# Shaping a minibinder against an immunity protein 35 domain

The target was an immunity protein 35 domain-containing protein from Flavobacteriales, and the sequence used may be just one domain of it.

Target sequence: MAISKKGLRKIIVENHKFYWKFSGKIIVTSEEIKNGHLTVDFGWYDIWLYVNDKENRPPDFEPKIVTPKFVSESISYALNQGWEEGKALLEFRNGNYTMNK

The site included helical residues I47, W48, Y50 and V51, strand residues R9, W20 and F22, and loop residues such as W44, D46, R57 and most of the stretch from F61 to T67.

The starting minibinder, 81 residues long: SERRREAVEILRETVRLMIKLGFVPPSALEKADKEIKEAKSPEAIVTLAVKWAHDNAPYDAPEVYKVPYRGVKLLQRWEAQ

Folding the sequences together gives this model.
Amino acid sequence: MAISKKGLRKIIVENHKFYWKFSGKIIVTSEEIKNGHLTVDFGWYDIWLYVNDKENRPPDFEPKIVTPKFVSESISYALNQGWEEGKALLEFRNGNYTMNK
Amino acid sequence: SERRREAVEILRETVRLMIKLGFVPPSALEKADKEIKEAKSPEAIVTLAVKWAHDNAPYDAPEVYKVPYRGVKLLQRWEAQ
Repeated sequence: MAISKKGLRKIIVENHKFYWKFSGKIIVTSEEIKNGHLTVDFGWYDIWLYVNDKENRPPDFEPKIVTPKFVSESISYALNQGWEEGKALLEFRNGNYTMNK
Repeated sequence: SERRREAVEILRETVRLMIKLGFVPPSALEKADKEIKEAKSPEAIVTLAVKWAHDNAPYDAPEVYKVPYRGVKLLQRWEAQ
């Protein structure tokens, strides 16, 4: 099923409007950033696929609770790192962001 | 049977959280309690908690997974013993 605007949550960050949802990663879009698309990968995986496969479980991590605050912090970080148009990818691991373009 | 007690807590907490969030009806706890009685091992009970989240929570609500994930950490601890 294609993801629609109806499944998106609105958020205001630094006086700019963004829309976001979670689908394995946080997906952020903006009408105010040209072709703006930010992905935040915080290491979530579908644990059901691995619960009985102890040899292939991904590394131990604490699942991040996706909150508007976490989304806002992620967007702010990307803006501070120079996300001003197009696509960007943030990875969040061990309390730290890394931005890739 | 400490493992069983821990596993039951994980499954019941998972179902209660999903009831609170509106993903399953309150009667789901009775169904989970029946599954607990029929389960053959603490590991099976943890697996049920993960299955409940997988079957009933949308992927846009990852907070449901925090409880079953604690259950998988129990499995890892038990496997290391």

All structures and binding effects here were computed, and none was measured. The starting design had no reliable modelled pose. Each variant was made from, and compared with, the parent sequence, meaning the best design up to that point.

## The helices facing the target's I47, W48 and V51

P68->L replaced a proline in the binder's helix 4, whose contacts were unknown without a reliable pose. The variant was predicted to bind better and became the parent sequence. L68 packed against the target's I47. Leucine may have helped by covering that hydrophobic side chain, or by restoring the backbone NH that proline denies a helix.

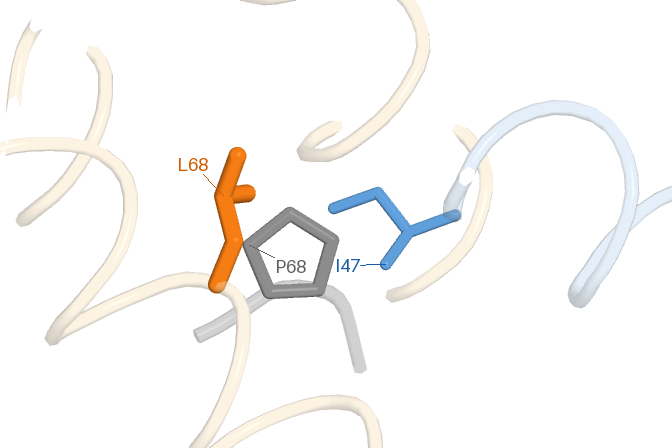
P68->L beside the target's I47, with the old side chain in gray, the new one in orange and target residues in blue. These views use one predicted model apiece and draw its polar contacts as dashes; a bond that most other predictions lack is treated as absent in the text.

L75->W enlarged a helix 4 residue that only grazed the target's V51. The modelled interface deteriorated sharply. No convincing pose remained, perhaps because the indole needed more room than this spot offered.

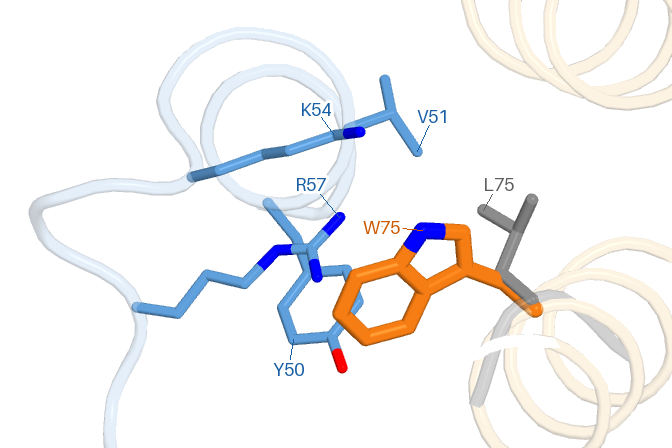
L75->W laid onto the parent's pose, with the target's Y50, V51, K54 and R57.

In the binder's helix 3, H54 rested against the target's W48. With H54->W, the design was predicted to bind much worse. Aromatic rings can stack well, but here the pose became uncertain, suggesting that the larger ring did not fit.

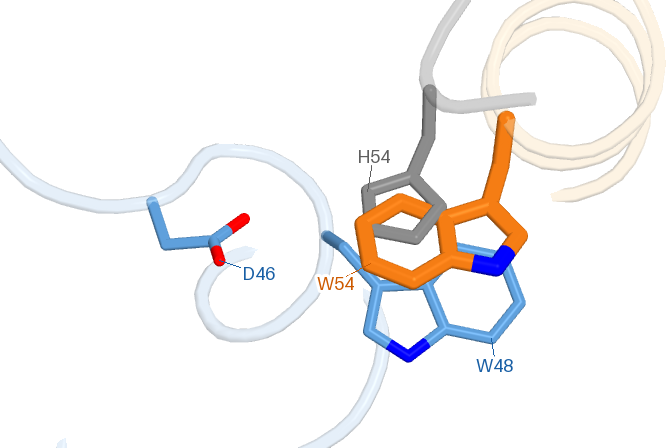
H54->W near the target's D46 and W48.

V50->W changed a binder valine nestled against the target's I47, W48 and V51. Again the modelled interface deteriorated greatly, leaving no dependable pose. Valine probably filled the available space already.

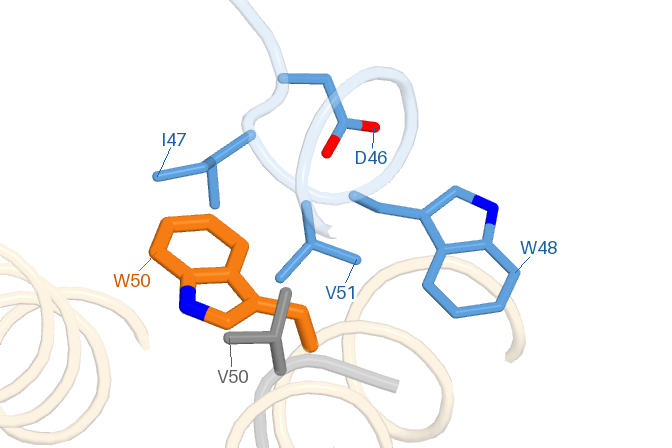
V50->W among the target's D46, I47, W48 and V51.

## Around the target's Y50 and F61

The binder's V72, in helix 4, touched the target's I47, Y50 and F61. V72->P was predicted to bind far worse. The complex lost its defined pose, plausibly because proline both distorted the helix and altered its hydrophobic packing.

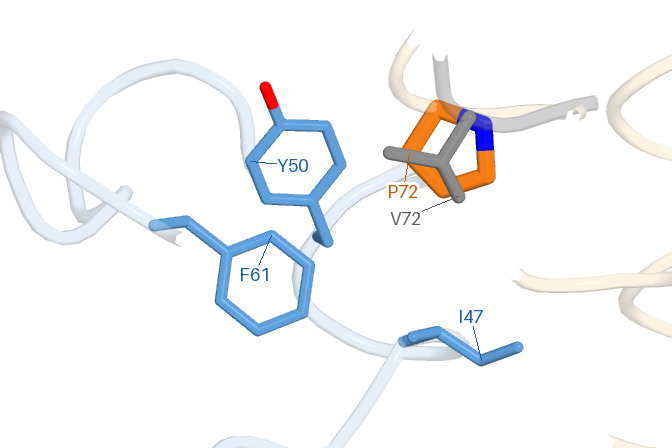
V72->P laid onto the parent's pose, with the target's I47, Y50 and F61.

V72->T, at the same position, was paired with D60->N in a binder loop, where the aspartate formed a salt bridge with the target's R9. The modelled interface deteriorated, and the pose was no longer reliable. Asparagine removed a charge and threonine put a hydroxyl into a greasy contact, so either could have been responsible.

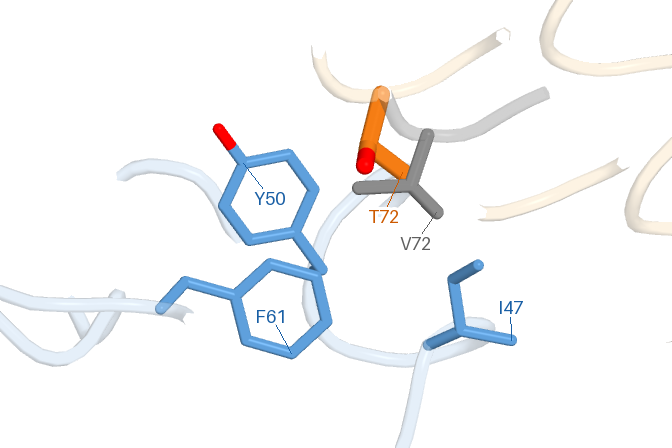
V72->T beside the target's I47, Y50 and F61.

L75->Y and E79->Y came together in helix 4, where the leucine brushed the target's V51 and the glutamate paired with its R57. This variant was predicted to bind much worse. It had no trustworthy pose, and the effect of added bulk could not be separated from that of the lost charge.

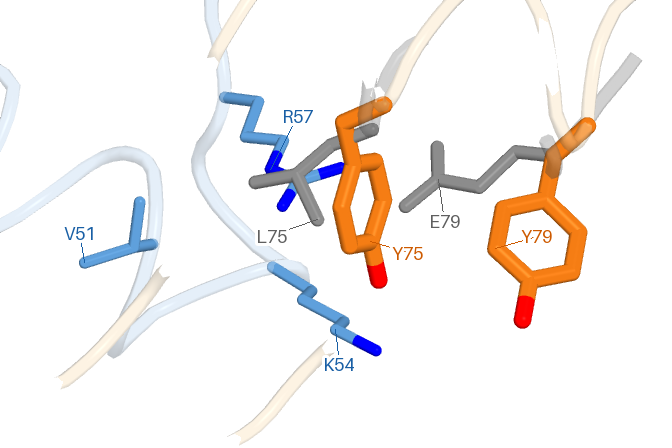
L75->Y and E79->Y laid onto the parent's pose, with the target's V51, K54 and R57.

V72->A trimmed the binder side chain lying against the target's I47, Y50 and F61. Predicted binding was worse, with no settled pose. Alanine suits helices well, so the likelier problem was too little side chain to fill the space.

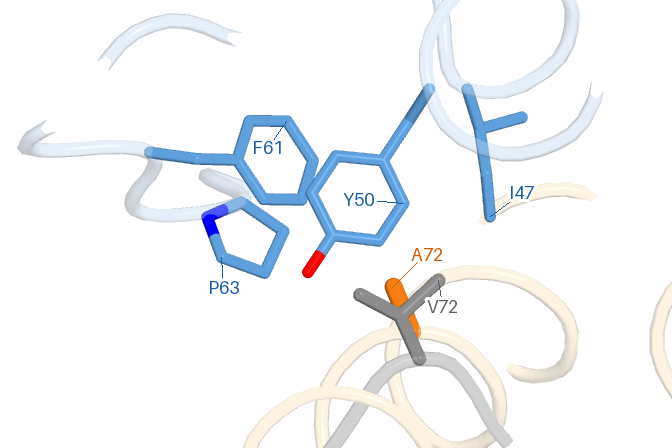
V72->A with the target's I47, Y50, F61 and P63.

## From the target's V51 to its P63 loop

L21->E changed a helix 1 residue with no steady target contact, while T47->V changed a helix 3 residue packed against the target's V51. The modelled interface improved, and both substitutions entered the parent sequence. V47 kept that contact and E21 made no lasting one. Elsewhere, the binder's L68 eased away from the target's I47, and its Y69 left the target's K64. Swapping a hydroxyl for a methyl plausibly suited the nonpolar V51, but neither substitution was tested alone.

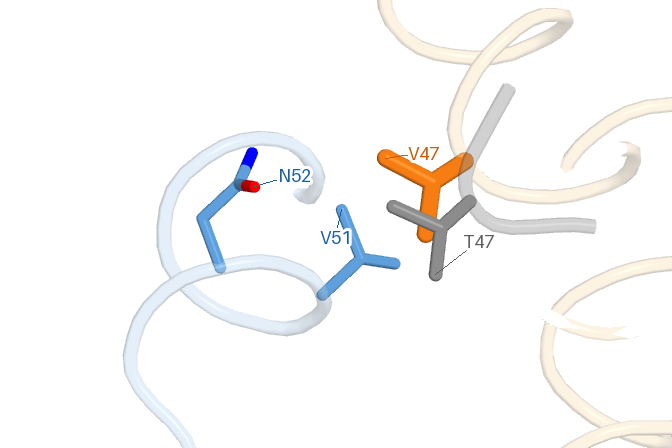
T47->V beside the target's V51 and N52.

Y69->F removed the hydroxyl from a helix 4 tyrosine that lay on the target's I47, P63 and I65. The variant was predicted to bind worse. F69 kept those neighbours and also touched the target's K64, so the contacts did not explain the decline. A polar tip may be useful here.

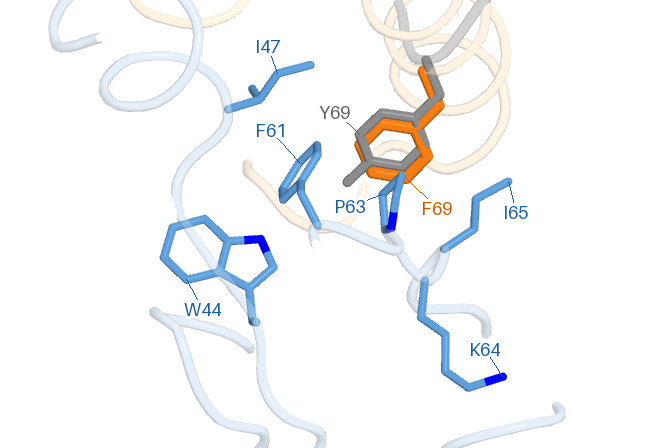
Y69->F with the target's W44, I47, F61 and P63 to I65.

V72->A was then tried in the updated parent sequence, where the valine still met the target's I47, Y50 and F61. The modelled interface deteriorated greatly. A72 reached Y50 and F61 but not I47, while the binder's Y69 picked up a contact with F61. Valine's branches seemed necessary to span this patch.

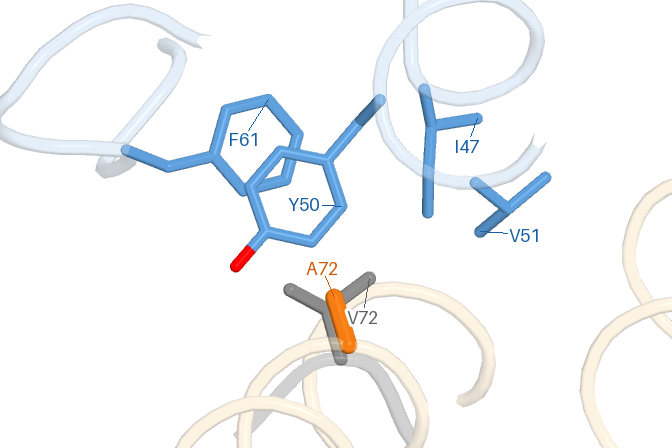
V72->A with the target's I47, Y50, V51 and F61.

K66->D and L68->A altered helix 4 residues that, respectively, packed on the target's I65 and skimmed its I47. Together they were predicted to bind worse. Both new residues kept those contacts, but their neighbours rearranged. The binder's V72 traded the target's F61 for P63, Y69 reached the target's K64, and Q76 hydrogen-bonded to the target's F61 backbone. The charge reversal or the smaller side chain could have been the cause.

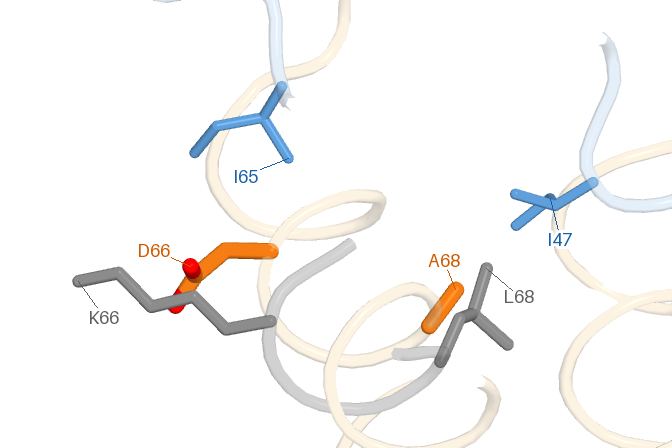
K66->D and L68->A near the target's I47 and I65.

Near the start of helix 4, the binder's P62 lightly touched the target's I65, V66 and T67. With P62->Q, the modelled interface deteriorated. Q62 packed on I65 and V66 and hydrogen-bonded to the V66 backbone, but the binder's Y59 lost its hydrogen bond to the target's D46. Proline's rigidity may have helped position the preceding loop.

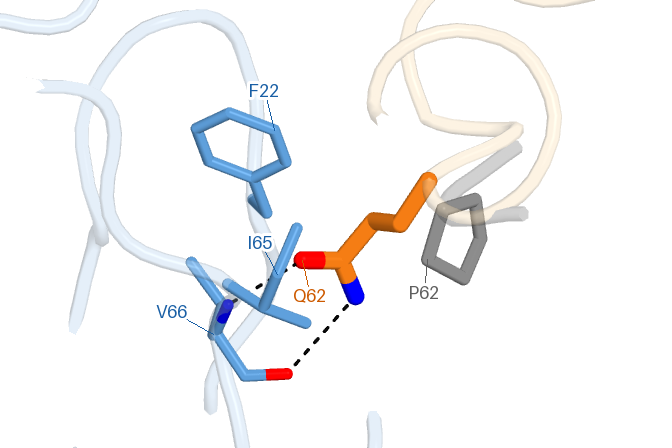
P62->Q with the parent laid onto the new pose, showing the target's F22, I65 and V66.

Y69->R put a flexible, charged side chain in place of the binder ring lying on the target's I47, P63 and I65. The variant was predicted to bind far better and became the parent sequence. R69 packed only on P63. Meanwhile the binder's Y65 gained the target's I65, V72 gained its P63, and Q76 hydrogen-bonded to its F61 backbone. Removing the ring, which phenylalanine had retained, may have let the helix settle more snugly. The V72 and Q76 gains had also appeared with K66->D and L68->A, however, so they were unlikely to be the whole explanation.

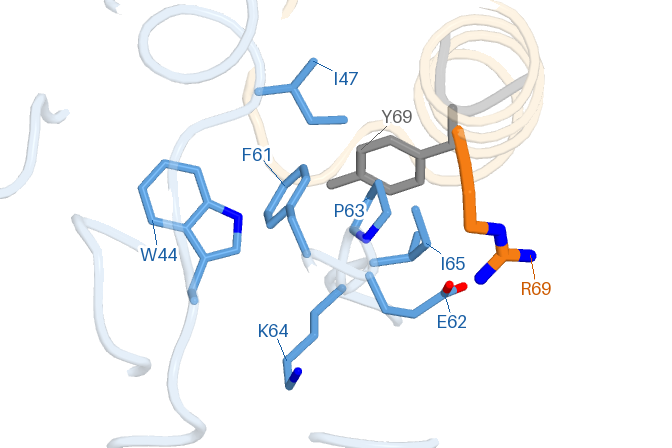
Y69->R with the target's W44, I47 and F61 to I65.

Y65->S shrank the binder tyrosine that now bridged the target's I47 and I65. The modelled interface deteriorated severely, and no reliable pose survived. Serine was presumably too small and polar to cover those isoleucines.

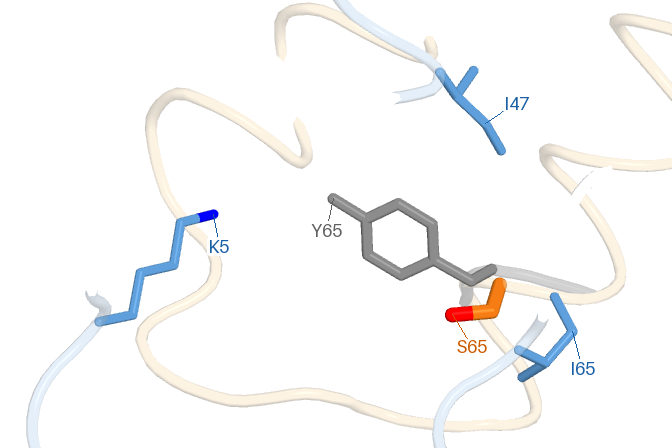
Y65->S laid onto the parent's pose, with the target's K5, I47 and I65.

## The target's D46 and the edges of the site

The binder's loop residue Y59 packed on the target's F22, W44 and D46 and hydrogen-bonded to D46. Y59->W was predicted to bind worse. W59 kept F22 and W44 and reached the target's K5, but lost D46. The binder's D60 also left the target's V66, and Y65 left its I47, although R69 gained a hydrogen bond to the target's P63 backbone. Tyrosine's well-placed hydroxyl apparently mattered more than a larger ring.

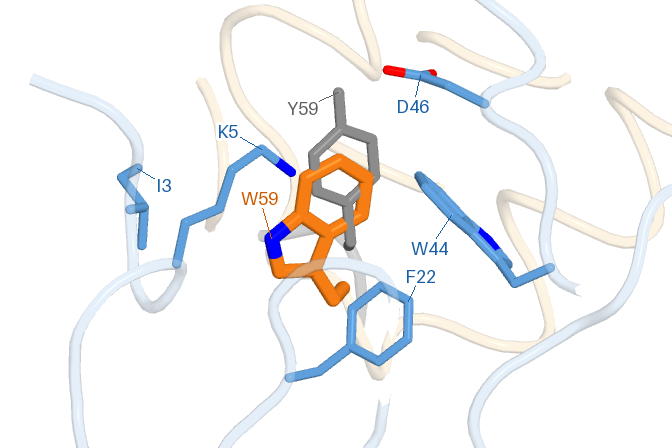
Y59->W with the target's I3, K5, F22, W44 and D46.

H54->M replaced the binder histidine resting on the target's W48. The modelled interface deteriorated markedly. M54 still touched W48, and the binder's R69 gained a salt bridge with the target's E62, but Y59 lost both its packing and its hydrogen bond with the target's D46. Since tryptophan had also fared poorly, histidine's compact, polar ring may be what suits this corner.

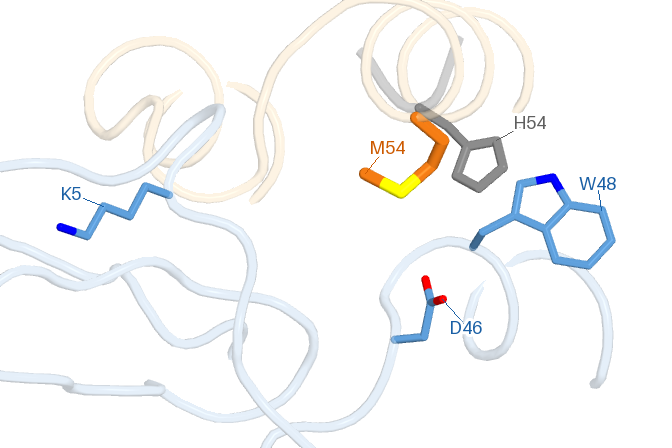
H54->M near the target's K5, D46 and W48.

A57->Q lengthened a binder loop residue with no steady target contact. Predicted binding became much worse. Q57 made no lasting contact either, but the pose shifted and the binder's Y59 lost the target's W44 and D46, hydrogen bond included. A small residue here probably allowed the loop to seat Y59.

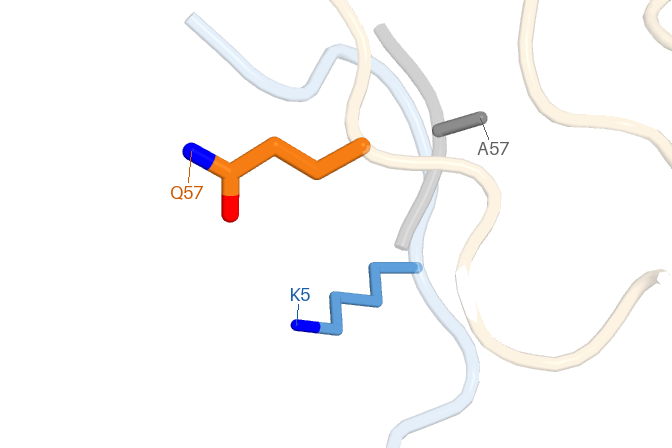
A57->Q with the parent laid onto the new pose, showing the target's K5.

E79->Y, this time alone, replaced the binder glutamate that formed a salt bridge with the target's R57. The variant was predicted to bind far worse and had no dependable pose. A neutral ring evidently could not stand in for that charge pair.

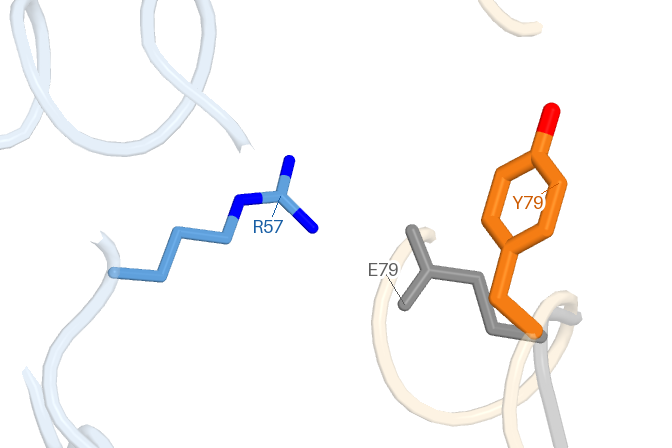
E79->Y laid onto the parent's pose, with the target's R57.

## What this target wants from a binder

The best design carried L21->E, T47->V, P68->L and Y69->R. It was predicted to bind far better than the start, with a confidently modelled interface.

Its sequence: SERRREAVEILRETVRLMIKEGFVPPSALEKADKEIKEAKSPEAIVVLAVKWAHDNAPYDAPEVYKVLRRGVKLLQRWEAQ

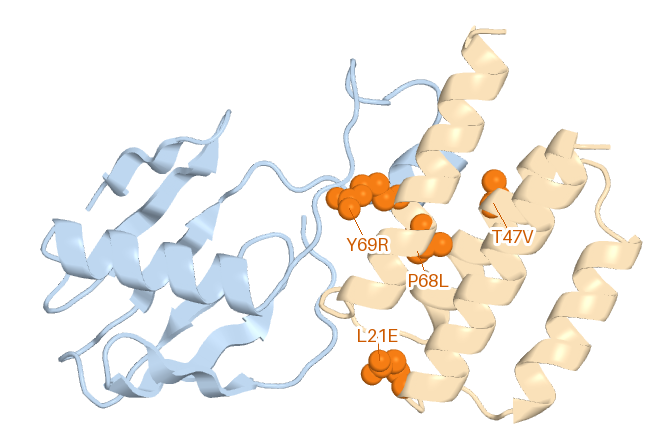
The final complex, with the target in pale blue, the binder in pale orange and side chains that differ from the start as orange spheres.

The predictions favored closely fitted hydrophobic packing over the target's I47, W48, Y50, V51 and F61. On the binder, that meant valines at 50 and 72, histidine at 54 against W48, and tyrosine at 65 across I47 and I65. Leucine was preferred to proline at 68, and arginine to either aromatic residue tried at 69. Valine at 47 was favored only in combination with E21.

Polar contacts surrounded this core. The predictions favored keeping the binder's Y59 hydrogen-bonded to the target's D46, apparently supported by binder residues H54, A57 and P62, and its E79 paired with the target's R57. The final model also paired the binder's D60 with the target's R9 and K73 with its E62, while Q76 hydrogen-bonded to the target's Y50 and F61 backbone. None of those three binder residues was tested alone.

The predictions disfavored tryptophan at binder positions 50, 54, 59 and 75, alanine or proline at 72, serine at 65, and new contacts that came at the expense of Y59's hold on the target's D46.